# Shaping an antibody against a GIY-YIG protein

Our target was a GIY-YIG domain-containing protein, from a family best known for cutting DNA. Its binding site combined strands bearing aliphatic and aromatic side chains with loops rich in lysine and cysteine.

The target sequence: MKGVYILRIFLDRDKRIRIGSLDTIDFKKGLYAYVGSAMGGLEQRIGRHLRKNKKMHWHIDYLLGKAEIIKVLVRETNSKSEECTAAAELKKSGGAPVYGFGCSDCKCKSHLFYFKSLSMMKIDNYRLLKL

The starting antibody Fv: VH: QVQLVQSGAEVKKPGASVKVSCKGSGYTFTHHIMHWVRQAPGQRLEWIGEIDPKDGDTKYNQKFKGRVTLTVDISASTAYMELSSLRSEDTAVYYCARGMLGAGPTYPDIWGQGTLVTVSS VL: DVVMTQSPLSLPVTPGEPASISCRSSQSVQFSENNNFLNWYLQKPGQSPQLLIYGASNRASGVPDRFSGSGSGTDFTLKISRVEAEDVGVYYCMQSYESPLTFGQGTKVEIK

The predicted pose of the binder on its target:
């Protein structure tokens, strides 16, 4: 199953986290939404994000070492371009972007967004993935 | 150490253009938004705009619409601000400043030394 | 545009005494309960601005603990618990909630 996914993430306190080669980022306590794509398989990619013992590779891996995934939303698609579309939708919904996060290989400005509440994390045509 | 070093002072006549350079060192140039801010004598700081060095994407303060152009040269780790159709009220110190990473729009954390641009007839 | 208004605009102080600077925004710059996109800068005489406080209350690296920021929504305060000679300069608040980024008028702190 190919597609785009959104990780809803909770950080339980303010933390300064070194994010790979990007820089140290001051993350505030609260709710984040991360957008990714898995053209090789949604279940395998999401399973990797849920594991705690893994080699650090992506920006998201460093954040997930300190934070908890609370929900996973998915949309089946063969188009990788839907990843940036989903990021734009999250920004429109009131997400505050973490610039440069998770987008070294694309034109998006960010794939990670800080939200003041779960109800603000609106996105159409995504379904909850049962874990 | 993170540094931003700007080009030297300029004296211009009304209607001319000026191009100020800003060389970054001590960090990965493409990882941080570059802001430009000016300060006229005795006045508050004023945001001109920002550029993403990774792709050259820009945002401008509408006050400067049509007169300002921000560019980068990634290989030289250098940002440029060009202001055209200069007027006497454009006399100011012009700063580049690196954006701090965090949630929301980035904000200046490290500033260049400033470049005085004087516009006089 | 979000208008930032500081008071006072001029603040003569005696060394060792406290100082307090107010900043008010024309609309809320509060993103969430714990996150206000409000920053403070110090411009010492003849120098570039330097970041002092970010997120309303977080001291930037190397900033002494005599500096503190507080407030939320539209009303913010910078306090210096005991002013030292090296603290003279102009203090600016700045909102990073939305473009264009906007600064207050500045508060000139000087020793009397």
């Amino acid at each position: 199953m190919k597609g785009v996914y959104i990780l809803r993430i909770f950080l339980d306190r303010d933390k300064r986290i070194r994010i790979g080669s990007l820089d140290t980022i001051d993350f505030k306590k609260g709710l984040y939404a991360y957008v990714g794509s898995a053209m090789g398989g949604l279940e395998q990619r999401i399973g990797r994000h849920l594991r705690k013992n893994k080699k650090m590779h992506w920006h998201i891996d460093y954040l997930l070492g300190k934070a908890e995934i609370i929900k996973v939303l998915v949309r089946e698609t063969n188009s990788k371009s839907e990843e940036c579309t989903a990021a734009a939708e999250l920004k429109k919904s009131g997400g505050a972007p973490v610039y440069g996060f998770g987008c070294s290989d694309c034109k998006c400005k960010s794939h990670l967004f800080y939200f003041k509440s779960l109800s603000m994390m609106k996105i159409d045509n995504y379904r909850l993935l049962k874990l | 150490q993170v540094q931003l070093v700007q080009s030297g002072a300029e004296v211009k006549k009304p209607g001319a253009s000026v191009k100020v350079s800003c060389k970054g060192s001590g960090y990965t140039f493409t990882h941080h938004i570059m802001h430009w801010v000016r300060q006229a004598p005795g006045q508050r700081l004023e945001w001109i705009g920002e550029i993403d060095p990774k792709d050259g994407d820009t945002k401008y303060n509408q006050k400067f619409k049509g007169r300002v152009t921000l560019t980068v040269d990634i290989s030289a780790s250098t940002a440029y601000m060009e202001l055209s159709s200069l007027r006497s009220e454009d006399t100011a110190v012009y700063y580049c400043a690196r954006g701090m990473l965090g949630a929301g729009p980035t904000y200046p954390d490290i500033w260049g030394q400033g470049t005085l641009v004087t516009v006089s007839s | 545009d979000v208008v930032m208004t500081q008071s006072p605009l001029s603040l003569p102080v005696t060394p060792g005494e406290p100082a307090s600077i107010s900043c008010r925004s024309s609309q809320s710059v509060q993103f969430s309960e714990n996150n206000n996109f409000l920053n403070w800068y110090l411009q010492k005489p003849g120098q570039s601005p330097q970041l002092l406080i970010y997120g309303a209350s977080n001291r930037a690296s190397g900033v002494p603990d005599r500096f503190s920021g507080s407030g939320s929504g539209t009303d913010f305060t910078l306090k210096i618990s005991r002013v030292e000679a090296e603290d003279v300069g102009v203090y600016y608040c700045m909102q990073s909630y939305e473009s264009p980024l906007t600064f207050g008028q500045g508060t000139k702190v000087e020793i009397k």

The structures and outcomes here were all predicted by computer, and none was tested experimentally. Binder residues are marked VH or VL, with numbering running sequentially along each chain. Each step began from the template, meaning the best design up to that point.

## 1. VH Gly104 to proline

The predicted outcome of proline in place of VH Gly104 was a large loss of binding. This CDR-H3 glycine had made a backbone-to-backbone hydrogen bond with target Pro97. Proline restricts the backbone and lacks an amide hydrogen, so it may have disrupted that pairing, although the variant could not be placed reliably on the target.

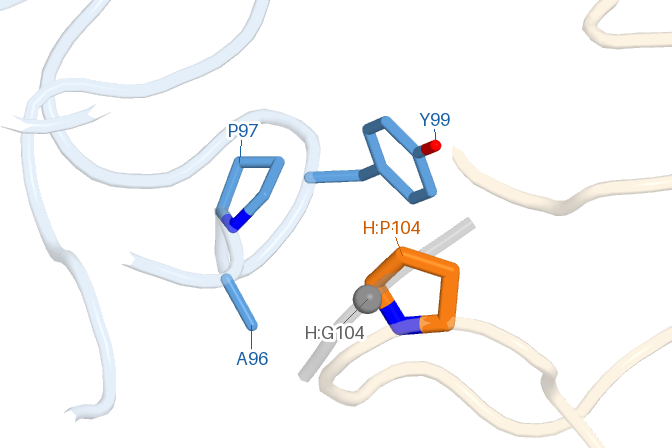
Proline (orange) in place of VH Gly104 (gray), with target Ala96, Pro97 and Tyr99 in blue. Only one of the repeated predictions is pictured each time, with dashes for its possible hydrogen bonds; the text follows the consensus of the predictions, so the two can differ.

## 2. VH Gly104 to isoleucine

With isoleucine in place of VH Gly104, the binder was expected to bind far less avidly. Again, no trustworthy complex emerged. Isoleucine retains the amide hydrogen, so the two swaps together suggested that reaching target Pro97 required glycine's small size or flexibility. Glycine stayed.

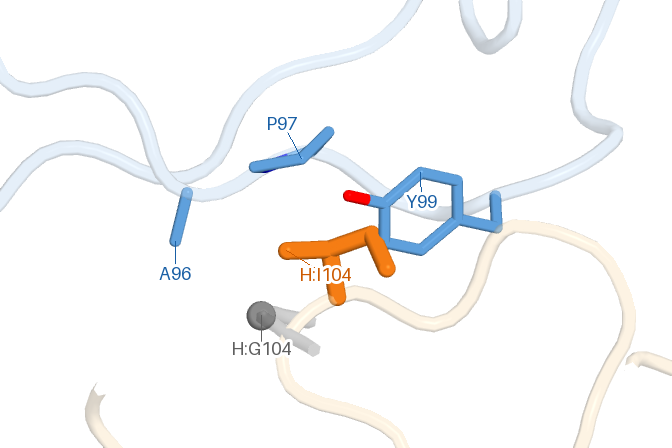
Isoleucine in place of VH Gly104, laid onto the earlier design's pose beside target Ala96, Pro97 and Tyr99.

## 3. VL Asn35 to leucine

Introducing leucine in place of VL Asn35 increased the predicted affinity. The asparagine, in CDR-L1, had rested against target Tyr114; leucine kept that contact and also reached target Lys28. An aromatic ring and a lysine's hydrocarbon stem plausibly suited a nonpolar neighbour better than an amide. This variant became the template.

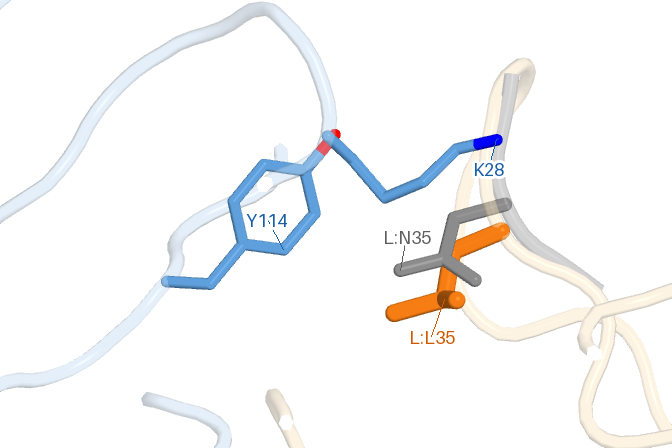
Leucine in place of VL Asn35, with target Lys28 and Tyr114.

## 4. VH Leu101 to isoleucine

Grafting isoleucine onto the template in place of VH Leu101 left its modelled grip about the same. From this CDR-H3 position, both isomers nestled against target Leu22, Ile25 and Tyr99. The hydrophobic patch apparently accepted either shape, and leucine remained.

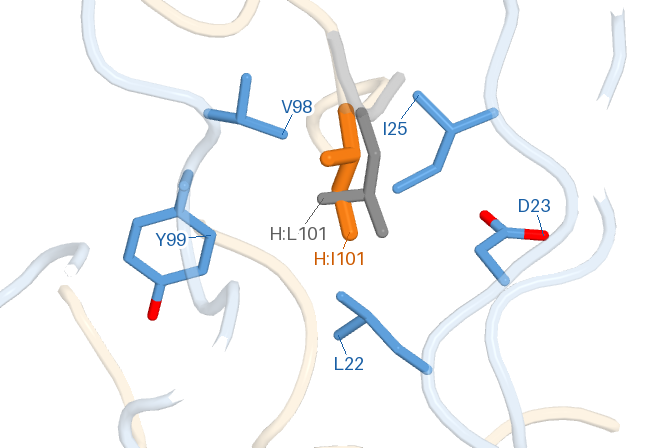
Isoleucine in place of VH Leu101, with target Leu22, Ile25 and Tyr99.

## 5. VH Leu101 to valine

Valine in place of VH Leu101 left the template as the better predicted binder by far. There was no dependable structure to show what became of the contacts with target Leu22, Ile25 and Tyr99. Since the similarly branched isoleucine had been tolerated, valine's shorter reach seemed the likelier problem.

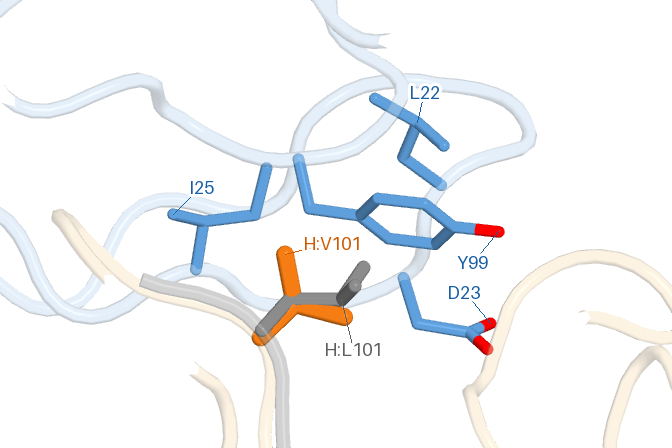
Valine in place of VH Leu101, with target Leu22, Ile25 and Tyr99.

## 6. VH His31 to asparagine

With asparagine in place of VH His31, the computed interface became stronger. In the template, this CDR-H1 histidine had simply leaned on target Leu22. Asparagine did so too, while hydrogen-bonding to the backbone of target Ser21 and Leu22, as histidine had in the starting design.

The compact amide perhaps made those bonds more readily. Although VH Lys54 lost its bond to the backbone of target Cys103, the swap was carried forward.

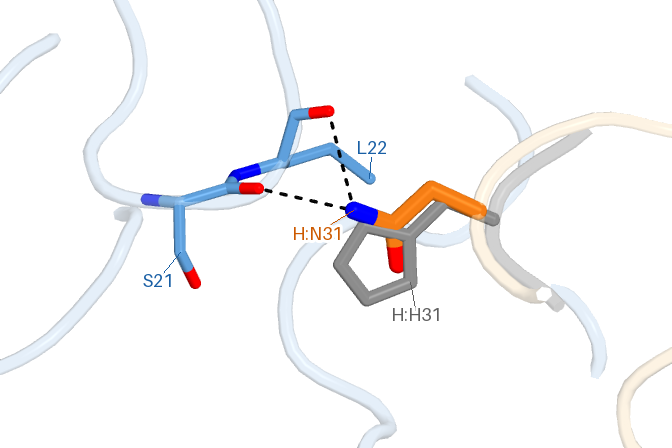
Asparagine in place of VH His31, with target Ser21 and Leu22.

## 7. VH Asp55 to tryptophan

The outcome of tryptophan in place of VH Asp55 was no real change in predicted binding. This CDR-H2 position gave up a salt bridge to target Lys109 and instead laid a ring against target Cys106 and Lys107. Nearby, VH Lys54 gained a hydrogen bond to the backbone of target Ser104, while VH Asp57 stopped packing against target Lys109. Gains and losses seemingly cancelled, and aspartate stayed.

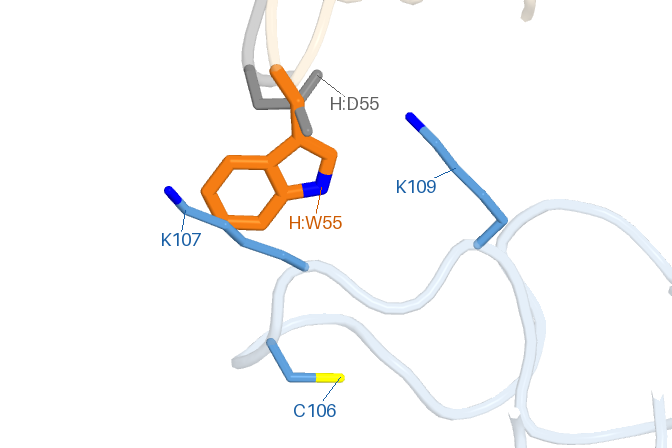
Tryptophan in place of VH Asp55, with target Cys106, Lys107 and Lys109.

## 8. VH Asp52 to alanine and VH Ala103 to isoleucine

With alanine in place of VH Asp52 and isoleucine in place of VH Ala103, the binder was predicted to bind more avidly. In CDR-H2, the aspartate had packed against and hydrogen-bonded to target Tyr99, and formed a salt bridge with target Lys109; alanine only grazed them. In CDR-H3, isoleucine extended a contact with target Tyr114 across target Phe27, Lys28 and Tyr32.

Elsewhere, VH Lys54 gained hydrogen bonds to the backbone of target Cys103 and Cys106, while target Asp23 lost its packing with VH His32 and its salt bridge with VH Arg98. Filling an aromatic pocket may have outweighed the polar losses, but neither swap was tried alone. Both entered the template.

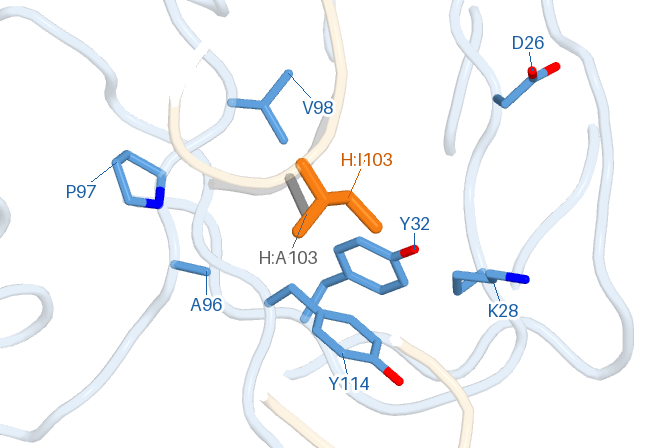
Isoleucine in place of VH Ala103, with target residues including Lys28, Tyr32 and Tyr114.

## 9. VH His32 to asparagine

Introducing asparagine in place of VH His32 left the computed affinity essentially unchanged. The CDR-H1 histidine had hydrogen-bonded to target Asp23, whereas asparagine merely brushed target Tyr99. That bond seemed to add little, possibly because water could replace it. The template kept histidine.

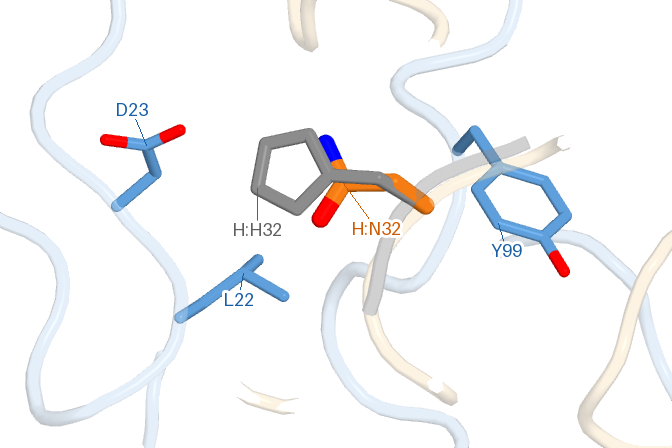
Asparagine in place of VH His32, with target Leu22, Asp23 and Tyr99.

## 10. VL Asn34 to glycine

Putting glycine in place of VL Asn34 made little difference to the template's predicted grip. A hydrogen bond from this CDR-L1 residue's backbone to target Lys28 gave way to a glancing contact. Meanwhile, the backbone of VL Phe31 gained a bond to target Lys116, which may have compensated. The swap was not kept.

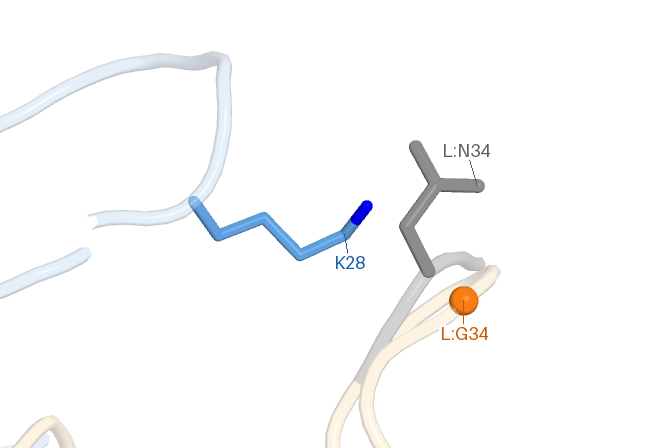
Glycine in place of VL Asn34, with target Lys28.

## 11. VH Ile103 to leucine

Leucine in place of VH Ile103 left the template as the better predicted binder. Leucine held on to target Lys28 and Tyr114 but lost target Phe27 and Tyr32, and VL Ser32 no longer rested on target Lys116. Because the isomers match in size, shape appeared to matter here in a way it had not at VH position 101.

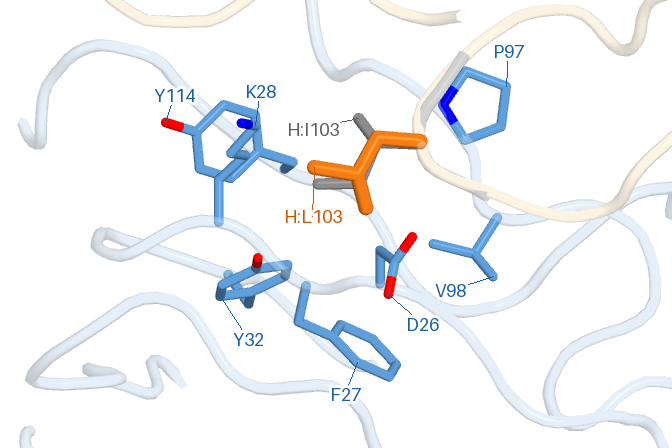
Leucine in place of VH Ile103, with target residues including Phe27, Lys28, Tyr32 and Tyr114.

## 12. VH Gly102 to valine

With valine in place of VH Gly102, the modelled interface became weaker. This CDR-H3 glycine had skimmed target Ile25, Pro97, Val98 and Tyr99, and valine skimmed all but Ile25. Such faint contacts did not explain the loss, though the loop may have needed glycine's backbone freedom. Glycine was retained.

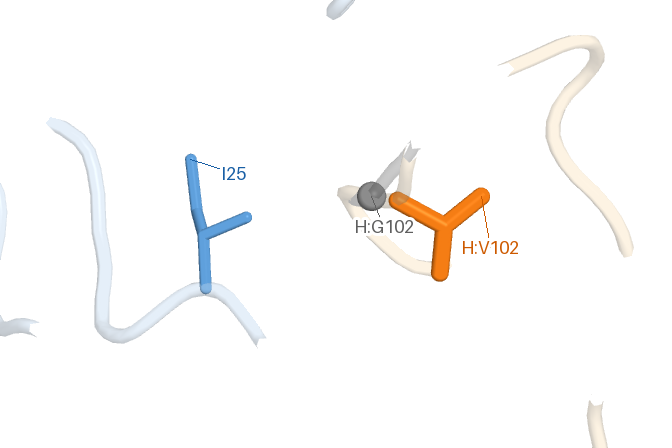
Valine in place of VH Gly102, with target Ile25.

## 13. VH Asp55 to tyrosine

Tyrosine in place of VH Asp55 brought no real change in expected binding. The salt bridge to target Lys109 was replaced by packing against target Cys106 and Lys107 and a hydrogen bond to that cysteine's backbone.

Around it, VH Ala52 settled against target Tyr99, and VH Lys54 shifted a hydrogen bond from the backbone of target Cys106 to that of Ser104. VH Asp57 lost its salt bridge to target Lys109, and VL Ser32 its packing with target Lys116. As with tryptophan, this looked like an even trade, and the template stood.

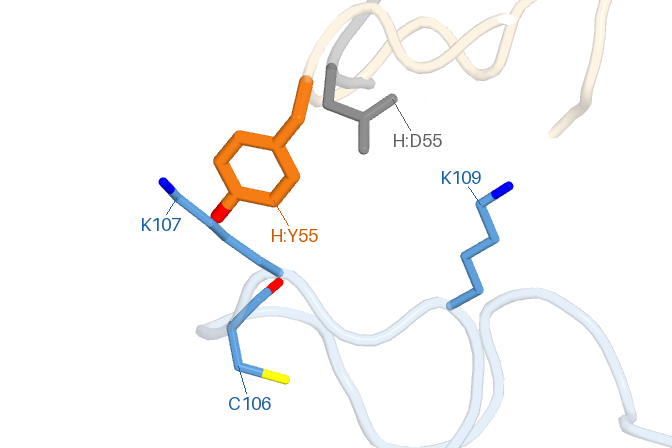
Tyrosine in place of VH Asp55, with target Cys106, Lys107 and Lys109.

## 14. VH His32 to isoleucine and VL Ser32 to methionine

With isoleucine in place of VH His32 and methionine in place of VL Ser32, the binder was predicted to bind far less avidly. The histidine had hydrogen-bonded to target Asp23, and the CDR-L1 serine had sat against target Lys116. The new complex was too uncertain to interpret. Step 9 argued against blaming the histidine's bond alone, but either new side chain, or both, could have fitted poorly. Neither was kept.

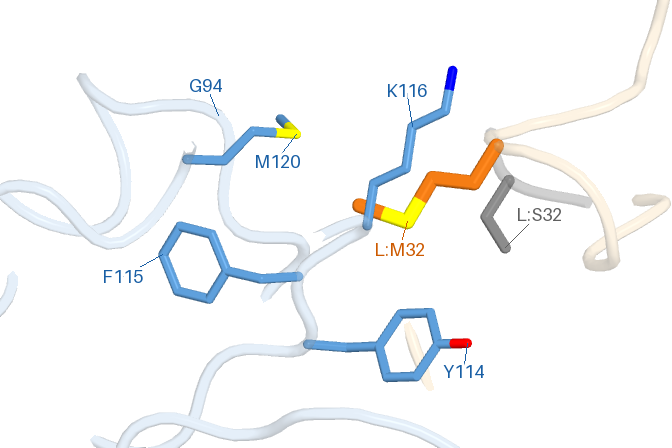
Methionine in place of VL Ser32, with target residues including Tyr114, Phe115 and Lys116.

## What this target wants from a binder

The best design came from step 8, with far better predicted binding than the start. It carried leucine in place of VL Asn35, asparagine in place of VH His31, alanine in place of VH Asp52 and isoleucine in place of VH Ala103.

Its sequence: VH: QVQLVQSGAEVKKPGASVKVSCKGSGYTFTNHIMHWVRQAPGQRLEWIGEIAPKDGDTKYNQKFKGRVTLTVDISASTAYMELSSLRSEDTAVYYCARGMLGIGPTYPDIWGQGTLVTVSS VL: DVVMTQSPLSLPVTPGEPASISCRSSQSVQFSENLNFLNWYLQKPGQSPQLLIYGASNRASGVPDRFSGSGSGTDFTLKISRVEAEDVGVYYCMQSYESPLTFGQGTKVEIK

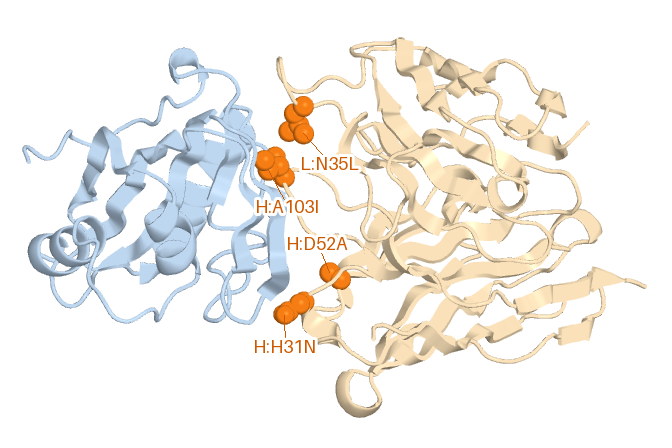
The final complex, with the target pale blue, the binder pale orange and side chains that differ from the start as orange spheres.

The predictions favored a hydrophobic centre supplied by CDR-H3: leucine or isoleucine at VH 101 against target Leu22, Ile25 and Tyr99, and isoleucine at VH 103 among target Phe27, Tyr32 and Tyr114, with glycines at VH 102 and 104. Around that centre, they favored nonpolar leucine at VL 35 beside target Lys28 and Tyr114, and a small amide at VH 31 to bond with the target backbone.

VH 55 accepted either aspartate or an aromatic ring, while VH 32 and VL 34 could each give up a hydrogen bond at little predicted cost. VH Ile33, Lys54 and Asp57 and VL Phe31 and Tyr54 also contacted the target, but were never varied.

Finally, the predictions argued against replacing those CDR-H3 glycines, shortening VH 101, using leucine at VH 103, or pairing isoleucine at VH 32 with methionine at VL 32.